Sequence edits to a minibinder against EXLDI protein

The target is EXLDI protein: MEYKEVECRLVDHGIREYKKFKGIKIYSNSRFSEDRKKIIYKTIYLTPKKNLVYYQREDLNYDSEWWLRKHKDLPFYHQQEADTVFKICQAFAELSSYLDKSTINKLEQKLAAGAFIETLNI

The starting binder is: DEDELGEIEFFGDPDFDDLIFMLLRLRNRRRGINKLRKRGLISEEEYEEYMQQVVDMAIEYFEKNQ

In silico complex, binder last:
């Protein structure tokens, strides 16, 4: 893998903001929320300076009974990014607010074994 | 946890997982719209409008990632 230009779109209280950086995507995962009302998409990027960028997006689960009861009250087109999370972490331990410990440990072990990294001297 | 889509670590290709997420979103939207139509909760005009929004979403994604 090689470092690529990454652009993350953030939405906070209707205000859009874009973050650009160079990174390697080392983790991505999608799952339903516990109540199955949302799909949650989590990504982590490794930067050349060895920072970890956590980026989380959400979308409504339009296949849920909750949505089907609410469809007249919710705009169909625009709900996927209502509450984004964007966090620059200097250590894997800082990801504990977003990922369980077993996932963090697997990523750290995989990175230590040389996965994902193209060496860049910047 | 591994059973939460640990397949990502096996492939080592997060861009493939991003595509899978987009396909999941498109499928879920199509399934929801079809359920509304089947239950008589939307008109045929609303059905066509909503399906067009799903198509537009797909076009936007693939234009940005081509």
């Amino acid at each position: 893998m090689e470092y690529k230009e990454v652009e993350c779109r953030l939405v906070d209280h209707g205000i859009r903001e874009y973050k650009k950086f160079k990174g390697i995507k080392i983790y991505s995962n999608s799952r339903f929320s516990e109540d199955r009302k949302k799909i949650i998409y989590k990504t982590i990027y490794l930067t050349p300076k060895k920072n970890l960028v956590y980026y989380q997006r959400e979308d409504l689960n339009y296949d849920s009974e909750w949505w089907l009861r609410k469809h007249k009250d919710l705009p169909f087109y625009h709900q996927q990014e209502a509450d984004t999370v964007f966090k620059i972490c200097q250590a894997f331990a800082e990801l504990s607010s977003y990922l369980d410990k077993s996932t963090i440990n697997k990523l750290e072990q995989k990175l230590a074994a040389g996965a994902f990294i193209e060496t860049l001297n910047i | 946890d591994e059973d939460e889509l640990g397949e990502i670590e096996f492939f080592g290709d997060p861009d493939f997982d991003d595509l899978i997420f987009m396909l999941l979103r498109l499928r879920n939207r199509r399934r929801g719209i079809n359920k509304l139509r089947k239950r008589g909760l939307i008109s045929e005009e609303e059905y066509e409008e909503y399906m067009q929004q799903v198509v537009d979403m797909a076009i936007e994604y693939f234009e940005k990632n081509q």

All structures here are predicted, and the binding outcomes are computed from them rather than measured.

The first variant of the binder is Glu4→Asn + Lys35→Pro. Glu4 has no steady contact, while Lys35 forms a salt bridge with target Asp63 and touches Leu68. The variant is predicted to bind far less avidly than the starting baseline. No reliable pose emerges, plausibly because proline removes the charge and disrupts the first helix.

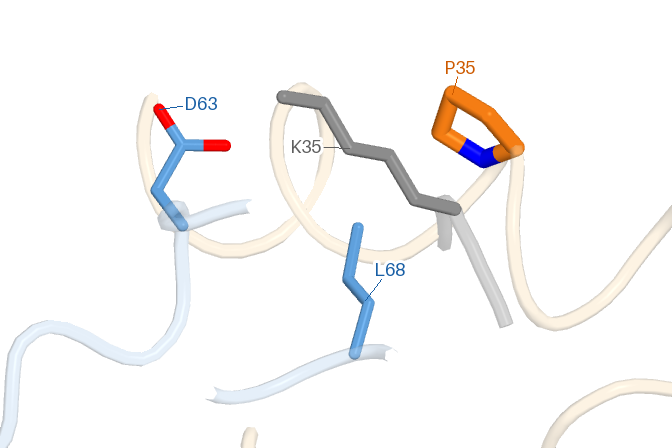
Lys35→Pro is overlaid on the baseline pose near target Asp63 and Leu68, with the old side chain gray, the new orange and target residues blue. Only one of the repeated predictions is pictured each time, with dashes for its possible hydrogen bonds; the description keeps to bonds found in a majority of the models.

In Pro14→Ser + Arg29→Lys, the original proline touches target Lys25, and the arginine engages target Asp59, Tyr62 and Phe76. Predicted binding improves, and this becomes the baseline. The pose shifts: Lys29 gives up Asp59 and lies against target Tyr62, Phe76 and Tyr77, while binder Glu7 and Glu9 gain hydrogen bonds. The repositioning may explain the gain, but neither edit is isolated.

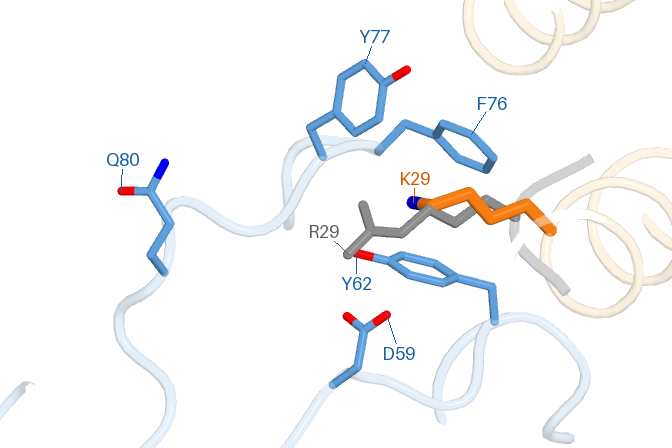
Arg29→Lys is shown with target Asp59, Tyr62, Phe76 and Tyr77.

Asp3→Glu + Lys29→Thr replaces that lysine and an aspartate grazing target Arg36. The pair hinders modelled binding. Of the three aromatic partners, Thr29 retains only Tyr62, suggesting that it is too short to span them.

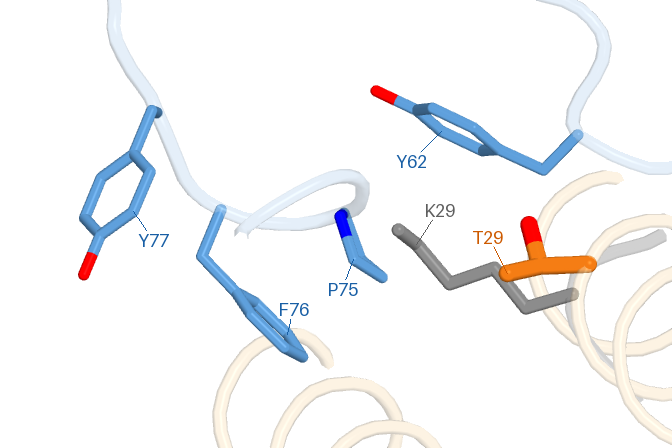
Lys29→Thr is shown with target Tyr62, Phe76 and Tyr77.

Next is Glu2→Arg + Glu9→Pro + Gln53→Val. Glu2 grazes target Asp63, Glu9 hydrogen-bonds to target Tyr27, and Gln53 touches target Tyr77. The computed outcome is negative for binding. In a shifted pose, Val53 meets target Phe76 and His78, Pro9 has no steady partner, and binder Ile8 loses its backbone bond to target Ser30. Proline may distort the binder's strand.

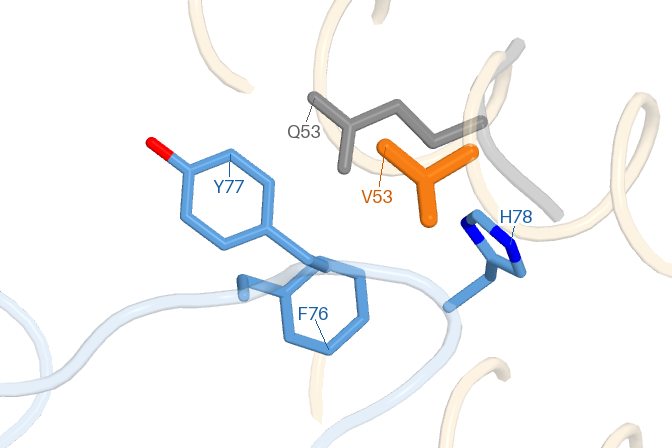
Gln53→Val is shown near target Phe76, Tyr77 and His78, with the old binder overlaid on the new pose.

Glu9→Ile + Asp13→Trp changes the same glutamate and an aspartate that pairs with target Lys4 and bonds to the Lys25 backbone. Per the model, binding moves downward. Ile9 still touches target Tyr27, but Trp13 only brushes Met1 and Lys25. Losing the aspartate's hold on this basic patch is a likely cause.

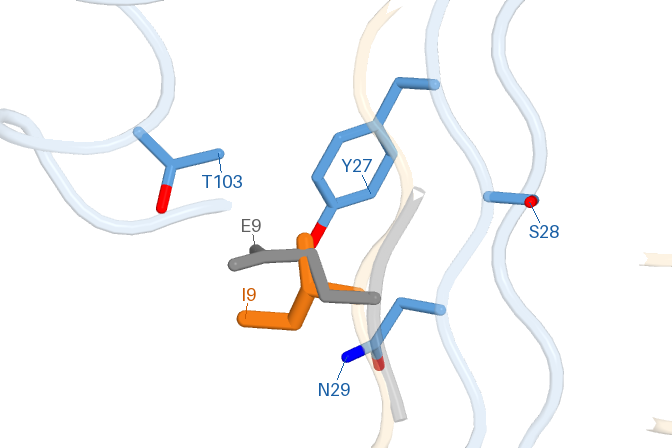
Glu9→Ile is shown with target Tyr27 and Asn29.

Glu9→His + Gln53→Val revisits the residues touching target Tyr27 and Tyr77. This variant is expected to bind about as well as the baseline. His9 rests on Tyr27 without the hydrogen bond, and Val53 contacts target Phe76 and Tyr77. That bond therefore seems dispensable, pointing toward Pro9 and Trp13 in the preceding losses.

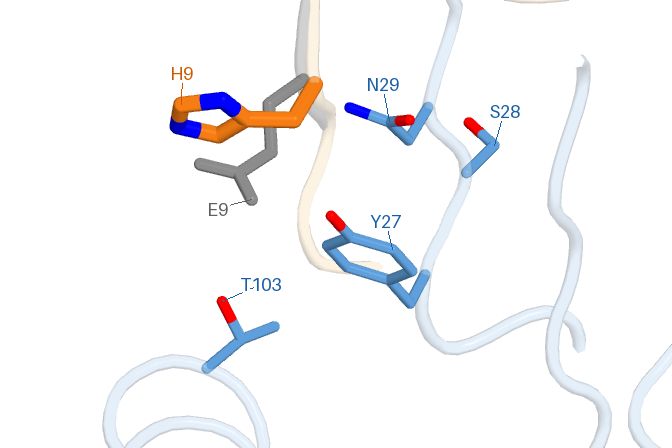
Glu9→His is shown with target Tyr27 and Asn29.

Ser14→Tyr + Val54→Lys alters residues lightly touching target Lys25 and Tyr77, respectively. Predicted binding deteriorates sharply, with no dependable pose. A charge at hydrophobic position 54 may disturb helix packing, although the bulky tyrosine could also contribute.

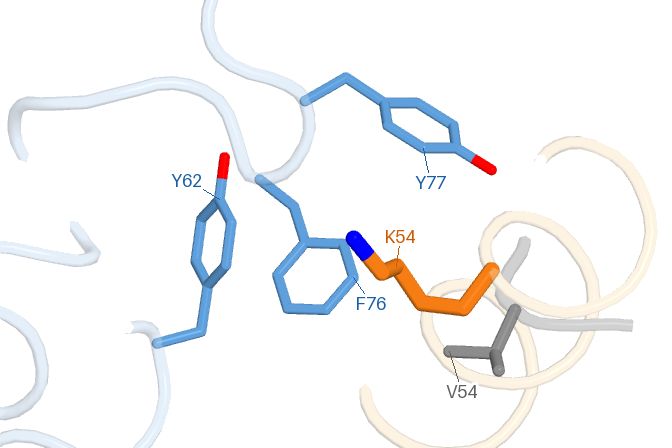
Val54→Lys is overlaid on the baseline pose near target Tyr62, Phe76 and Tyr77.

In Phe11→Leu + Ile42→Val, the phenylalanine sits among target Tyr27, Thr103, Lys106, Leu107 and Lys110, and the isoleucine grazes target His71. The pair is binding-neutral in the model. Leu11 keeps Tyr27, Leu107 and Lys110, and Val42 still grazes His71, so smaller hydrophobic residues appear sufficient.

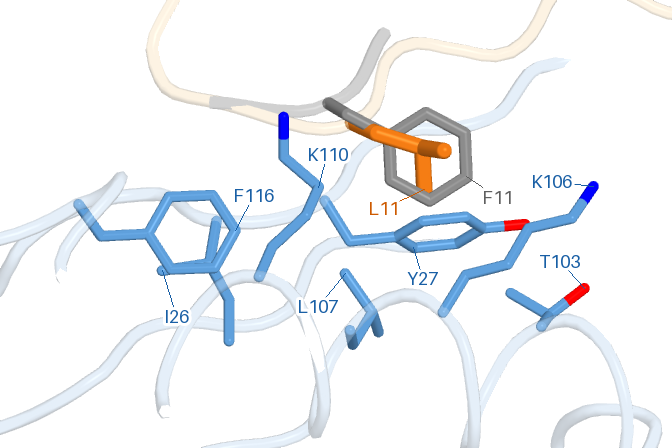
Phe11→Leu is shown with target Tyr27, Thr103, Lys106, Leu107 and Lys110.

Gly6→Tyr + Asn28→Trp replaces a loop glycine skimming target Ser30 to Phe32 and a helical asparagine that touches target Ile39 and hydrogen-bonds to Asn61 and Tyr62. The computed outcome is flat. Tyr6 bonds to Ser30, and Trp28 lies against target Phe32, Ile39 and Asp63. Added packing may offset the lost hydrogen bonds.

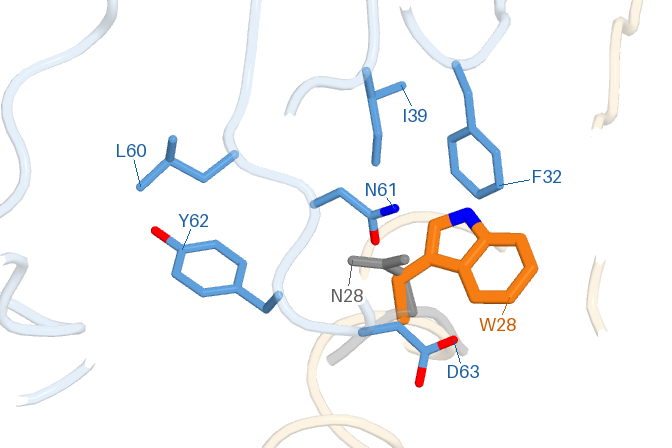
Asn28→Trp is shown with target Phe32, Ile39, Asn61 and Asp63.

In Ile8→Val + Phe21→His, the isoleucine shares a backbone bond with target Ser30, and the phenylalanine covers target Ser28, Asn29, Ser30 and Tyr41. Modelled binding moves upward, and both edits enter the baseline. Val8 preserves the backbone bond, while His21 hydrogen-bonds to both serines. A polar ring plausibly suits these hydroxyls better, though the edits are not tested separately.

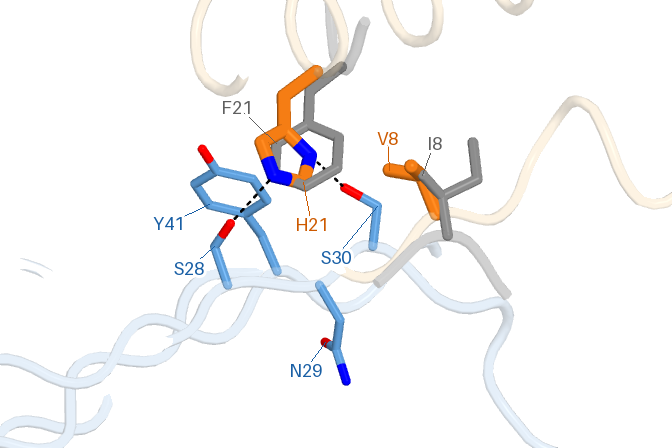
Ile8→Val + Phe21→His is shown with target Ser28, Asn29, Ser30 and Tyr41.

Asp3→Glu + Leu5→Asp + Val54→Ile changes two loop residues now without steady contacts and a valine just reaching target Phe76. The variant is predicted to bind more avidly and becomes the baseline. Asp5 brushes target Phe32, Ile54 settles against Phe76, and binder Lys29 bonds to the Phe76 backbone. Fuller hydrophobic contact may be responsible, but the loop edits could share the credit.

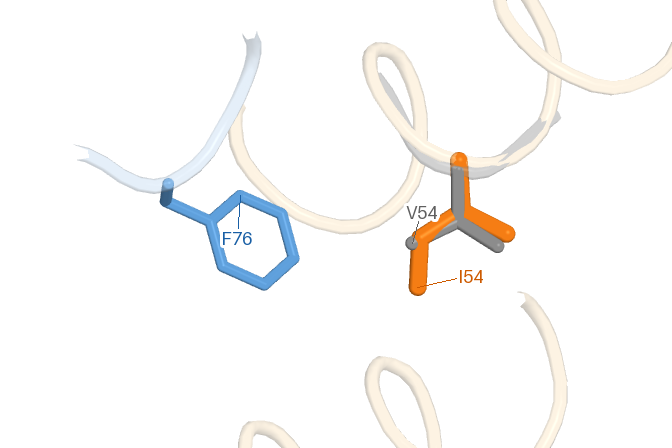
Val54→Ile is shown with target Phe76.

In Gly32→Met + Ile42→Leu, the helical glycine lies close to target Tyr62, Asp63, Trp67 and Leu68, and the isoleucine grazes target His71. Predicted binding deteriorates greatly. Met32 touches only Tyr62, Leu42 has no steady contact, and binder Asn28, Lys29 and Leu36 lose interactions. Methionine probably wedges the helix away from the target.

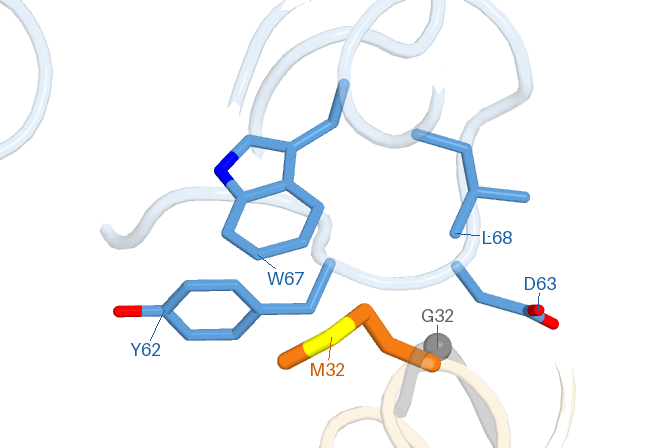
Gly32→Met is shown with target Tyr62, Asp63, Trp67 and Leu68.

Gly6→Ile + Ile33→Thr replaces the glycine skimming target Ser30 and Phe32 and an isoleucine resting on target Phe76. The pair is computed to be binding-neutral. Ile6 makes fuller contact with Ser30 and Phe32, while Thr33 releases Phe76, so the effects may cancel or both be small.

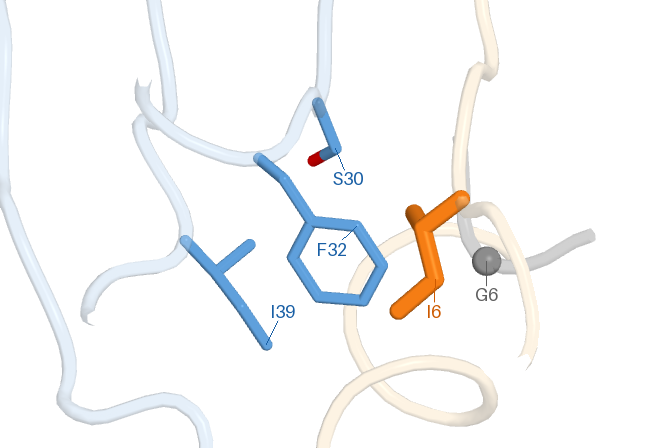
Gly6→Ile is shown with target Ser30, Phe32 and Ile39.

Next is Glu2→His + Lys35→Arg + Ile42→Asn. Glu2 has no steady partner, Lys35 pairs with target Asp63 and touches Leu68, and Ile42 grazes target His71. The computed outcome is strongly negative, and no trustworthy pose is available to explain it. Arginine may fit poorly despite keeping the charge, or polar Asn42 may unsettle the loop between the helices.

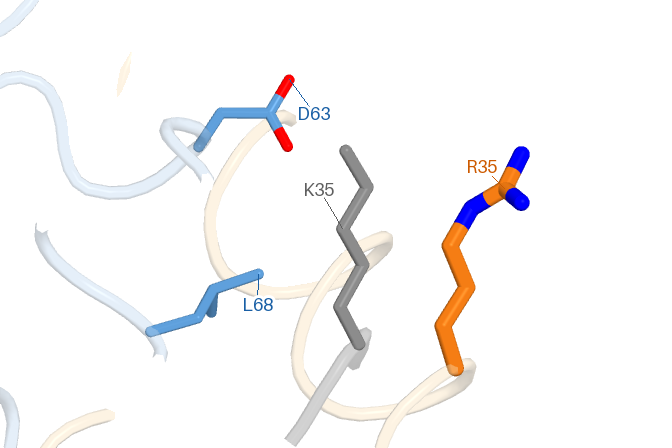
Lys35→Arg is overlaid on the baseline pose near target Asp63 and Leu68.

Asn28→Ser + Ala58→Gly shortens the asparagine lying against target Ile39, Asn61 and Tyr62, and an alanine with no steady target contact. Per the model, binding moves downward. Ser28 hydrogen-bonds to target Asn61, Tyr62 and Asp63 but lacks the packing that asparagine and tryptophan provide. That loss may matter, or glycine may weaken the second helix.

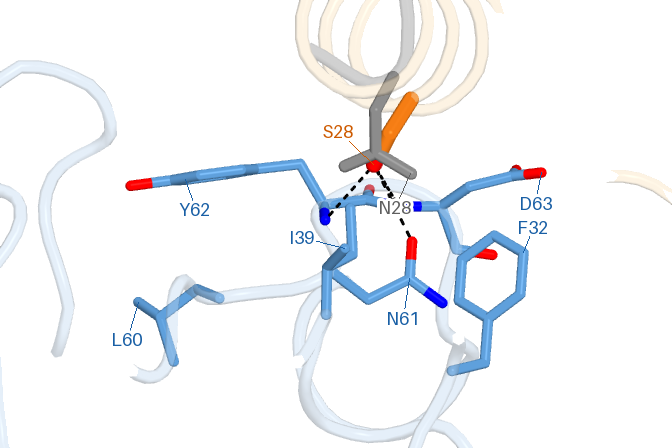
Asn28→Ser is shown with target Ile39, Asn61, Tyr62 and Asp63.

In Glu7→His + Phe11→Trp + Arg39→His, the glutamate contacts target Arg31 and Phe32, the phenylalanine occupies the patch around target Tyr27 and Leu107, and the arginine pairs with target Glu65. The variant is expected to bind far less avidly than the baseline. Trp11 keeps the same partners and His7 bonds to Arg31, but salt bridges to target Glu65, Arg36 and Lys25 are lost. Weaker charge pairing is a plausible cause that cannot be assigned to one edit.

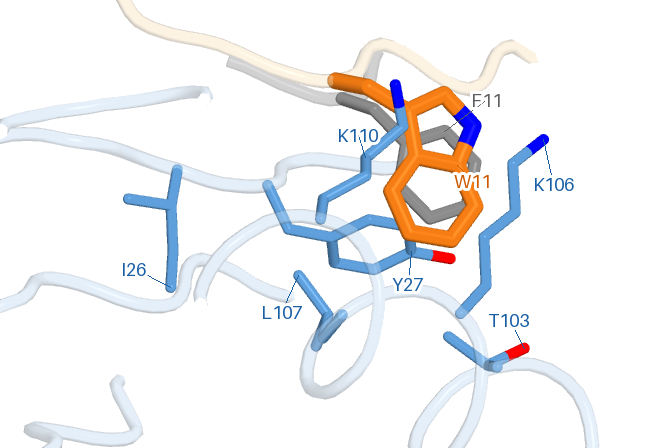
Phe11→Trp is shown with target Tyr27, Thr103, Lys106, Leu107 and Lys110.

The best design carries Asp3→Glu + Leu5→Asp + Ile8→Val + Pro14→Ser + Phe21→His + Arg29→Lys + Val54→Ile. It has a confidently modelled interface and is predicted to bind far better than the starting binder.

Its sequence is: DEEEDGEVEFFGDSDFDDLIHMLLRLRNKRRGINKLRKRGLISEEEYEEYMQQIVDMAIEYFEKNQ

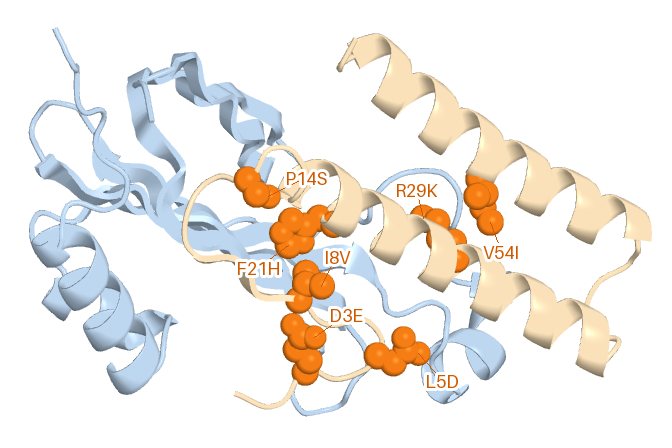
The final complex shows the target in pale blue and the binder in pale orange, with side chains that differ from the start as orange spheres.

Overall, the predictions favor a binder whose strand and adjoining loop, through positions 8, 10, 12 and 13, pair with the target backbone from Lys25 to Ser30. They favor a hydrophobic residue at 11 beside target Tyr27 and Leu107, and acidic residues at 13, 17 and 18 facing target Lys4 and Lys25. Along the first helix, the preferred design places histidine at 21 against the target's serines, a side chain large enough to reach target Ile39 at 28, and glycine at 32. Binder Arg25, Lys35 and Arg39 complement target Asp59, Asp63 and Glu65, while binder Leu36 covers target Trp67, Leu68 and His71. Lysine at 29 and isoleucine at 54 help enclose target Phe76.

Binder positions 6 and 9 appear to tolerate some variety. Although every edit is judged in combination with others, the predictions argue against proline in the strand or first helix, bulk at 13 or 32, short side chains at 28 or 29, positive charge at 54, and replacement of Lys35 or Arg39.